An arginine stands out from a helix on the surface of the target, a J domain-containing protein from Nostocales. Its side chain offers a binder both a positive tip to pair with and a long carbon stem to lean against.

Target sequence: MKANMGSSSSQASQQQRSTQSNKVPNQPSAQTEKEKIQSAYTILGLQPGASQSEVKQAYRTLVKKWHPDLFMNNPQQQKQAQEKMRLINEAYALLDV

The starting design is a helical minibinder of 82 residues: SLEEERRRRAVRMFKAMLRALLSQPNPSPEDFRRILDRVKGAGLIYEELEDIYYFTGARVYGNPELKRILARYWEEWKRVAQ

Predicted starting complex, target first:
């Protein structure tokens, strides 16, 4: 019997907007994209706006430091290196043209 | 020089081809090999081949099959580097 109470209005957009204002992952804004770009520079140890040459050099340095094959005899360190490499590769893919 | 300019254009072209392929949800390994074969035959110097290698590696790190293909081609590229 109350097949459909005013739950649409009780789930009203204002409460979802309020809750989702901190978590709206569907479509990144220009501000979110700027944050991704800034984080990518930080992950590579660079200042925002670093040159392509600096981006390439930083990436290669980090790959040499964290390549998982360097840690084959220590599974915990290898797992850590794999996680770091994932972040490093994502950062480089955003910044390298 | 004209040769340097030719090589720079080739590197840009290969990166564009790889970016387009690797942005697909299920990139064809055969299309991938075909592009990497063209890189091998393009008369590039070691530094240019290394640039393409790292560019590509960052984009295939989550794909074990493409990673294995790239690793094989990297050894072949090093043998033909100008």
């Amino acid at each position: 019997m109350k097949a459909n109470m005013g739950s649409s209005s009780s789930q009203a957009s204002q409460q979802q907007r309020s809750t989702q204002s901190n978590k709206v992952p569907n479509q990144p804004s220009a501000q979110t994209e700027k944050e991704k770009i800034q984080s990518a520079y930080t992950i590579l140890g660079l200042q925002p706006g670093a040159s392509q040459s600096e981006v390439k050099q930083a990436y290669r340095t980090l790959v040499k430091k964290w390549h998982p094959d360097l840690f084959m005899n220590n599974p915990q360190q290898q797992k850590q290196a794999q996680e770091k490499m994932r972040l490093i590769n994502e950062a480089y893919a955003l910044l390298d043209v | 020089s004209l040769e340097e300019e030719r090589r720079r254009r080739a590197v840009r072209m290969f990166k564009a081809m790889l970016r387009a392929l690797l942005s697909q949800p299920n990139p064809s390994p055969e299309d991938f090999r075909r592009i990497l074969d063209r890189v091998k035959g393009a008369g590039l110097i070691y530094e240019e081949l290394e640039d393409i290698y790292y560019f590509t590696g960052a984009r295939v790190y989550g794909n074990p099959e493409l990673k294995r293909i790239l690793a094989r081609y990297w050894e072949e590229w090093k043998r033909v580097a100008q």

All structures and effects described here come from a structure prediction model, not from measurement, and real binding may differ.

The arginine is target R60, and the binder meets it with its third helix. Binder E50 and D51 form salt bridges with it, and binder Y54 rests against it and target Y59 and V63. Further along, binder A58, R59 and Y61 reach the target around N89. Each variant is made from the best design so far and compared with it.

The first replacement is D51E. Binder D51, in the third helix, pairs with target K56 and R60 and lies near the like charge of target D96. D51E is likely detrimental to binding, relative to the starting design. The model cannot place this variant on the target with confidence. Since the charge is unchanged, the extra carbon may carry the acid past its best position.

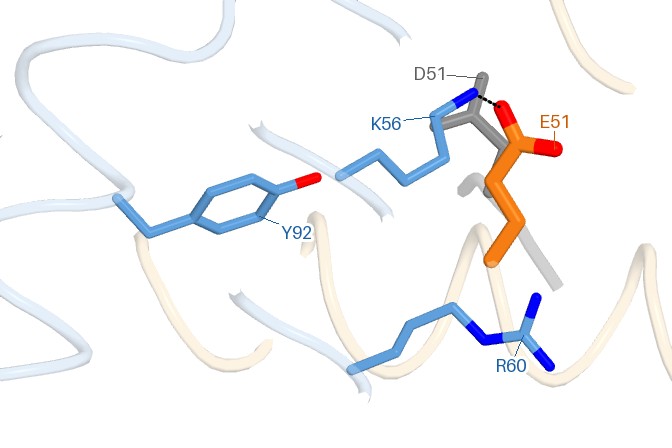
D51E near target K56, R60 and Y92, with the old side chain in gray, the new one in orange and target residues in blue. Each close-up shows one of several predicted models, with close polar atoms joined by dashes; only those that persist from model to model count as bonds in the text.

E50A removes the neighboring acid, which lies against target R60 and forms a salt bridge with it. With this variant, predicted affinity increases. A50 only grazes the arginine, and binder E47, a helical turn away, takes up the salt bridge. The arginine may be better served from position 47 than from position 50. E50A is carried forward.

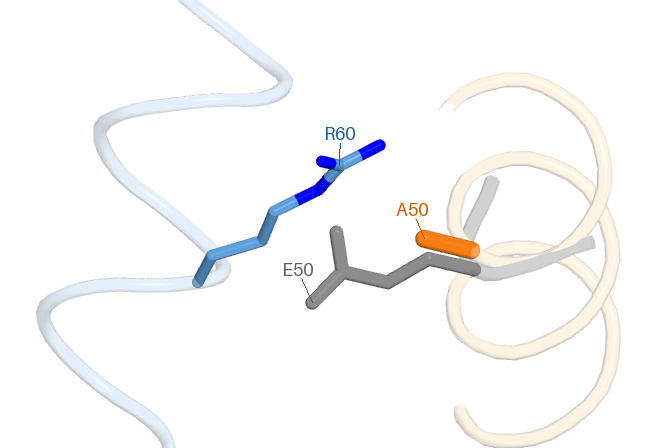
E50A beside target R60.

E47T replaces the glutamate that now pairs with target R60. Here, predicted binding gets much worse. No reliable complex emerges. Threonine is short and uncharged, and with E50 already gone, the arginine is probably left without an acidic partner.

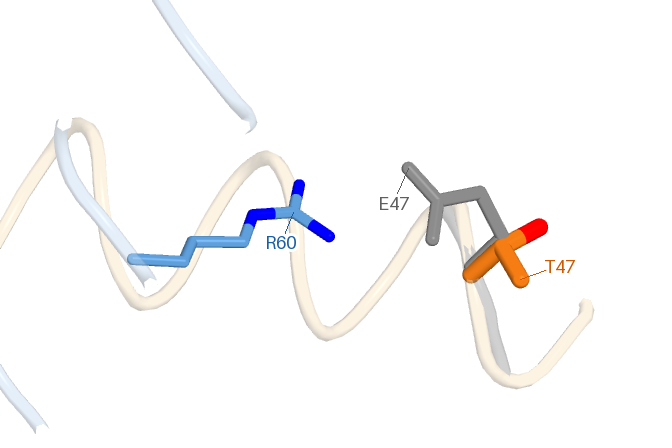
E47T, laid onto the earlier design's pose, with target R60.

E3L+A50E changes binder E3, in the first helix and without lasting target contact, and returns glutamate to position 50, where alanine just brushes target R60. The pair is likely unfavorable for binding compared with the best design so far. L3 stays clear of the target, while E50 regains its hold on R60 and the E47 salt bridge disappears. This reversal suggests that the glutamates compete for the arginine, though an effect of E3L cannot be excluded.

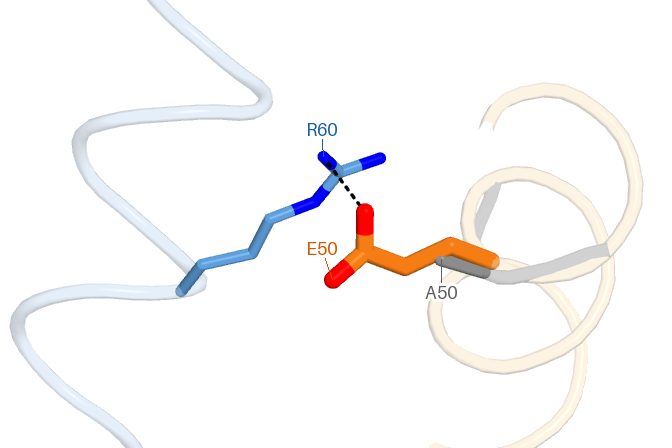
A50E beside target R60.

F55Y adds a hydroxyl to binder F55, a third-helix ring that rests on target D96. Predicted affinity falls sharply. The binder's placement becomes uncertain. A hydroxyl could in principle bond to the aspartate, but it also lengthens the side chain, and there may be no room at the ring's tip.

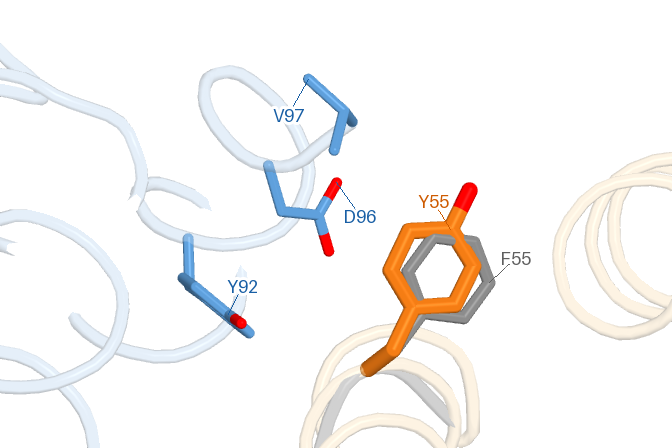
F55Y, laid onto the earlier design's pose, with target Y92, D96 and V97.

F55P exchanges the same ring, with its contact to target D96, for proline. Modelled binding gets far worse. The model finds no convincing arrangement of the two proteins. Proline lacks the backbone hydrogen that a helix needs, so it probably distorts the very helix that faces the target.

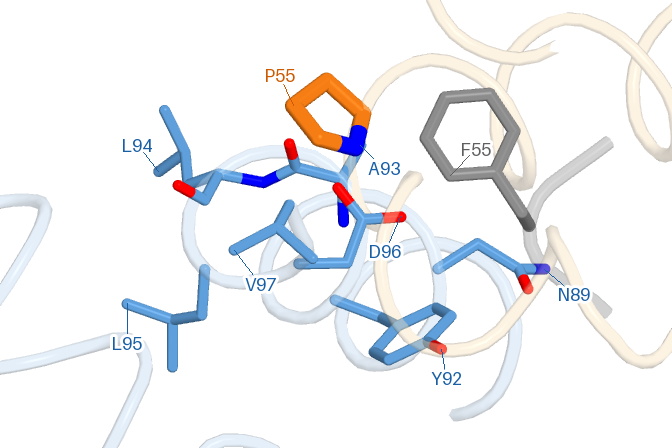
F55P, laid onto the earlier design's pose, with target N89 and Y92 through V97.

A58V enlarges binder A58, whose methyl group sits against target N89 and Y92 near the end of the third helix. A58V is likely very harmful to binding. The variant has no dependable docked position. Valine branches right beside the backbone and could prop the helices apart where alanine lets them approach closely.

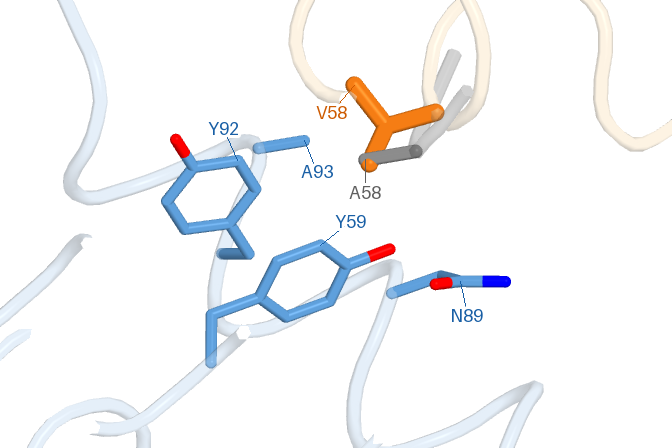
A58V among target Y59, N89, Y92 and A93.

D51M puts methionine in place of the aspartate that leans on target K56 and pairs with its charge. Expected affinity decreases greatly. The complex is no longer predicted with confidence. Methionine cannot form the salt bridge, and together with D51E this suggests that the position needs both a negative charge and a short reach.

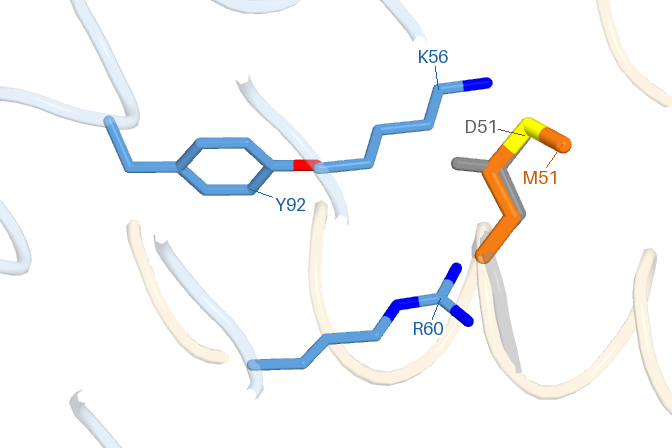
D51M, laid onto the earlier design's pose, with target K56, R60 and Y92.

F55Y+R59N alters the ring on target D96 along with binder R59, which lies against target A93 and hydrogen bonds to its backbone. For this pair, predicted binding becomes much weaker. No clear binding position is found. F55Y alone already has that effect, so the variant says little about asparagine at position 59.

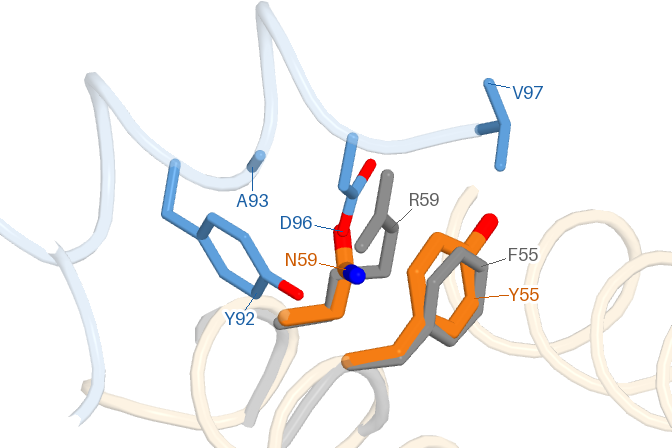
F55Y+R59N, laid onto the earlier design's pose, with target Y92, A93, D96 and V97.

R59H changes only binder R59, the third-helix arginine that reaches the backbone of target A93. It is likely strongly detrimental to binding. The model is unsure where this variant sits. Histidine can donate a hydrogen bond, but it is shorter and mostly neutral, so it may fail to span the gap.

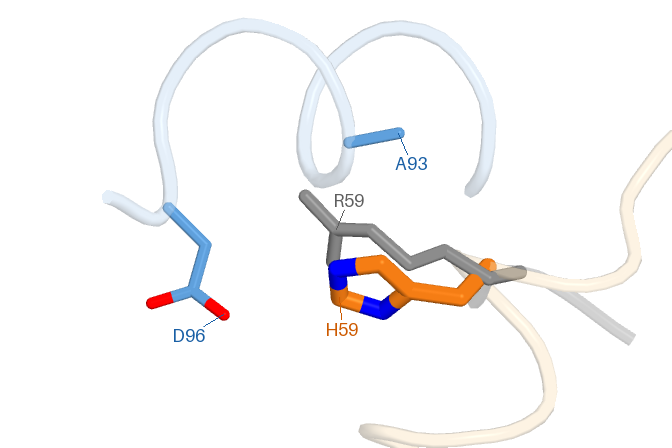
R59H near target A93 and D96.

R19V+Y54V replaces binder R19, which hydrogen bonds from the first helix to the backbone of target V97, and binder Y54, which covers target Y59, R60 and V63. Computed affinity drops steeply. No trustworthy complex remains. Valine offers neither a side-chain hydrogen bond nor a broad ring, and either loss could be responsible.

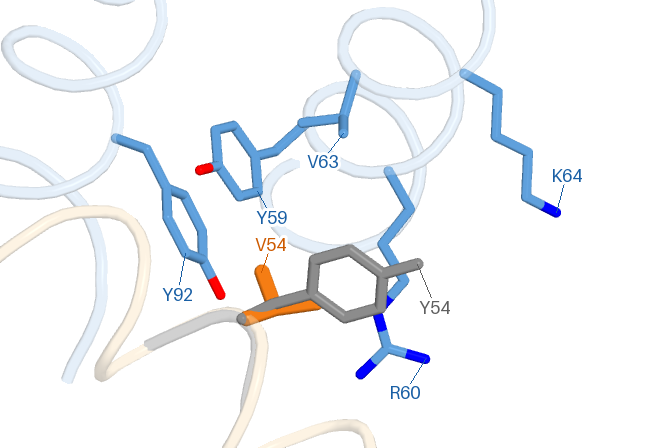
Y54V, laid onto the earlier design's pose, with target Y59, R60, V63, K64 and Y92.

R59A trims the binder arginine that contacts target A93 down to a methyl group. In this case, predicted binding gets far worse. The variant cannot be docked reliably. Alanine suits a helix and is unlikely to clash, which suggests that the arginine itself contributes something, plausibly its reach and its hydrogen bond.

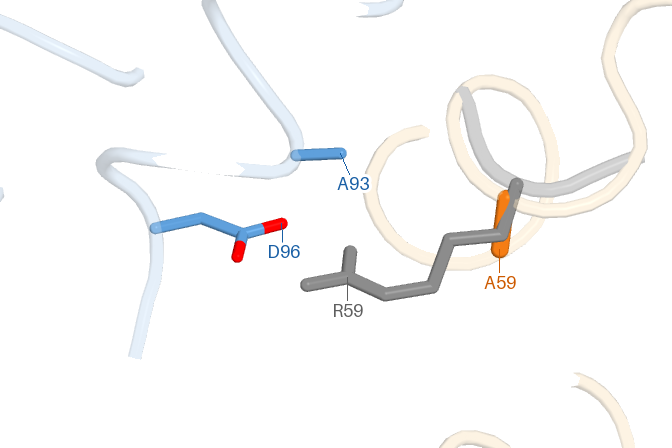
R59A, laid onto the earlier design's pose, with target A93 and D96.

K15Y replaces binder K15, a first-helix lysine close to the like charge of target K56. The replacement is likely to damage binding severely. The binder's position becomes doubtful. Removing a repulsion ought to help, so the known contact does not explain this result. The ring may be too bulky, or the lysine may be useful near target D96.

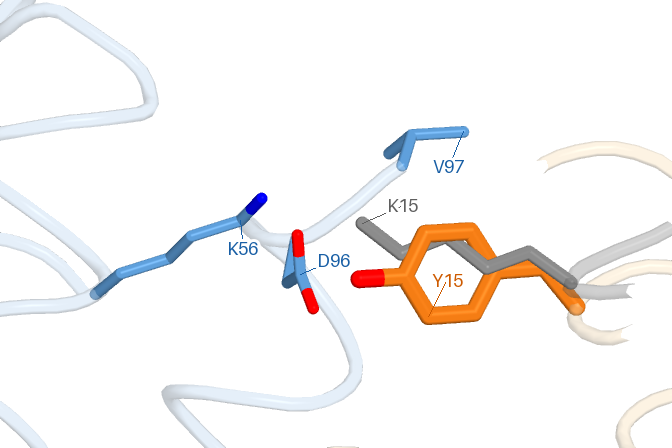
K15Y near target K56, D96 and V97.

R19I+R59F exchanges the binder arginines that bond to the backbone of target V97 and A93 for hydrophobic residues. Predicted affinity is greatly reduced. Again the model settles on no firm arrangement. Neither new side chain can donate a hydrogen bond, but the other replacements of R59 are costly even alone, so the share of R19I is unknown.

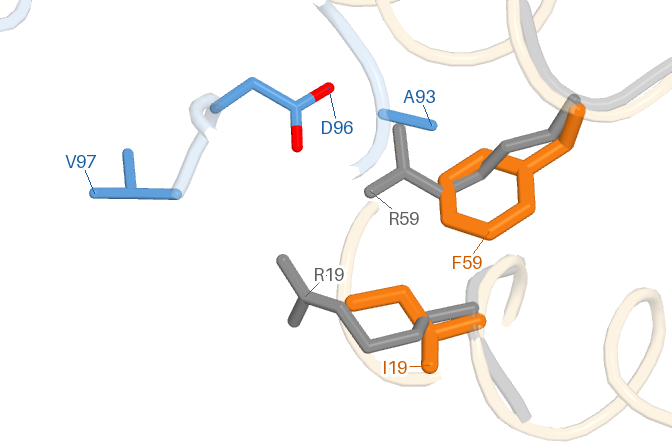
R19I+R59F, laid onto the earlier design's pose, with target A93, D96 and V97.

F55H+G57L changes the binder ring resting on target D96 and the third-helix glycine that only skims target Y59 and N89. With these replacements, modelled binding gets better. H55 hydrogen bonds to D96, L57 still makes only glancing contact, and binder Y54 loses touch with target V63. Histidine may supply a polar group at a distance that tyrosine overshoots, while leucine favors a helix more than glycine does. Neither can be credited separately, and both are carried forward.

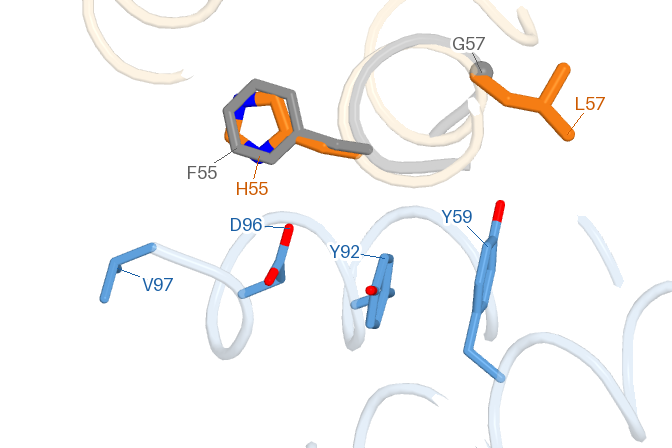
F55H+G57L with target Y59, Y92, D96 and V97.

E47D+A58F shortens the binder acid paired with target R60 and enlarges the alanine tucked against target N89 and Y92. The combination is likely highly detrimental to binding. The prediction yields no credible complex. A phenyl ring probably crowds a spot where even valine is poorly tolerated, and aspartate may fall short of the arginine, but the effects cannot be separated.

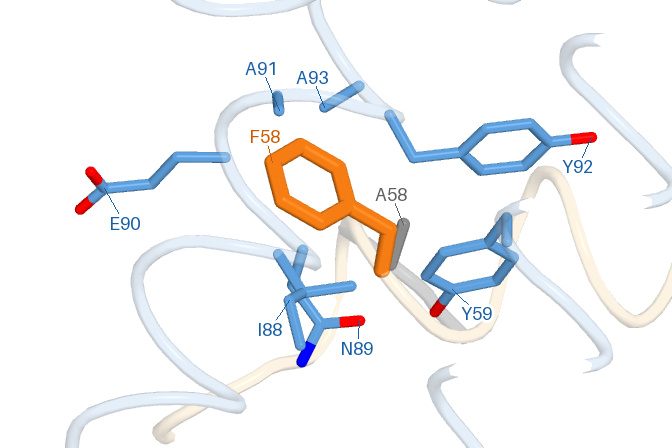
A58F, laid onto the earlier design's pose, with target Y59 and I88 through A93.

H55T replaces the binder histidine that hydrogen bonds to target D96. Expected affinity decreases by a wide margin. The binder has no well-defined place on the target. Threonine is polar too, but it is probably too short to reach the aspartate, and it fits a helix less well. A compact ring seems to suit this position.

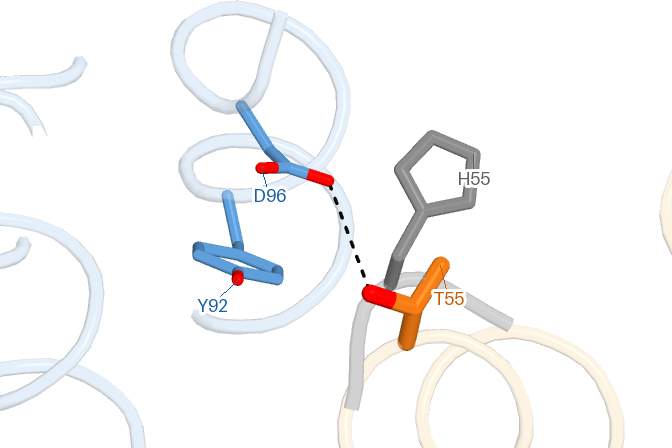
H55T near target Y92 and D96.

R34A removes an arginine from the binder's second helix, where it has no persistent contact with the target. Now predicted binding gets much better. A34 makes no lasting contact either, but binder Y61, in the loop after the third helix, comes to rest on target P68. The contacts at position 34 do not explain the gain, which may come indirectly from a change in how the binder folds or sits. R34A is carried forward.

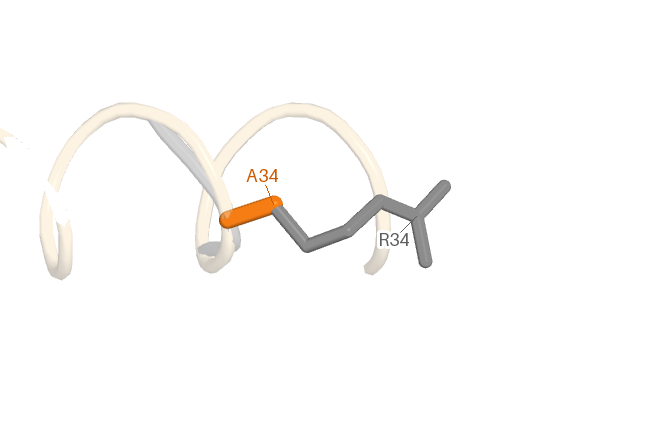
R34A, with the old binder laid onto the new pose and no target residue close enough to be drawn.

Y54L replaces the binder tyrosine, which by now lies along target R60 and K64. Relative to the best design so far, Y54L is likely very unfavorable for binding. L54 touches target Y59 and R60 but not K64, and both the salt bridge from binder E47 to R60 and the contact of binder Y61 with P68 are lost. A flat aromatic ring suits the stems and positive tips of arginine and lysine, and it may set the binder's position in a way that leucine cannot.

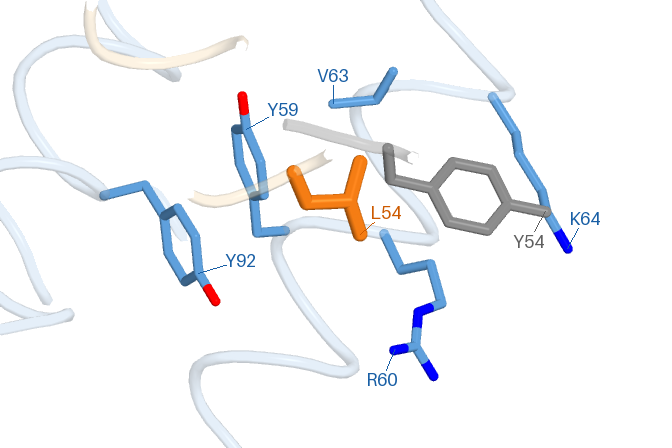
Y54L among target Y59, R60, V63, K64 and Y92.

The best design overall carries R34A+E50A+F55H+G57L and is predicted to bind far better than the start, with a confidently modelled interface.

Final sequence: SLEEERRRRAVRMFKAMLRALLSQPNPSPEDFRAILDRVKGAGLIYEELADIYYHTLARVYGNPELKRILARYWEEWKRVAQ

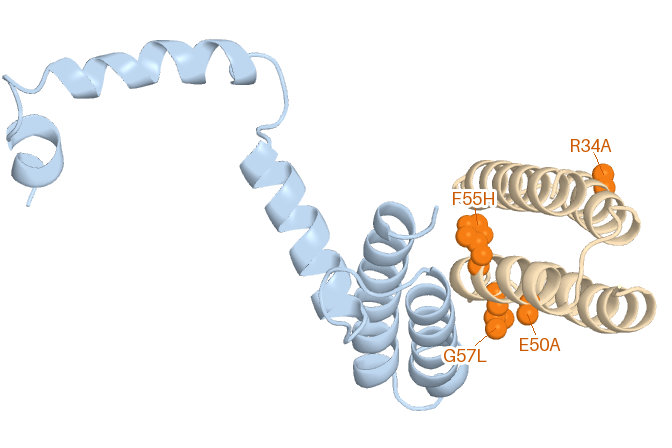
The whole final complex, with the target in pale blue, the binder in pale orange and the side chains that differ from the start as orange spheres.

For this target, the predictions favor a helix that answers its basic residues with carefully placed acids. Binder position 47 wants a glutamate for target R60, with a small neutral residue at 50 leaving that pairing undisturbed. Position 51 wants the short aspartate, which in the final model pairs with target K56 and hydrogen bonds to Y92. Tyrosine at 54 covers target R60 and K64, and lysine at 15 forms a salt bridge with target D96.

Further along, the predictions favor alanine at binder position 58, finally nestled against target V63 and M85, and arginine at 59, which ends up against target N89. Binder L57 lies on target V63 and H67. Histidine at 55 is preferred to threonine, although its bond to D96 is not among the final contacts. The target's loop is also engaged: binder V60 and G62 make backbone hydrogen bonds with target H67 and D69, binder Y61 rests on target P68 and Q82, and binder K67 pairs with D69. Away from the interface, alanine is favored over arginine at binder position 34.

On the binder, the predictions argue against a competing acid at 50, a longer side chain at 51, leucine at 54, tyrosine or proline at 55, added bulk at 58, and giving up E47, K15 or R59.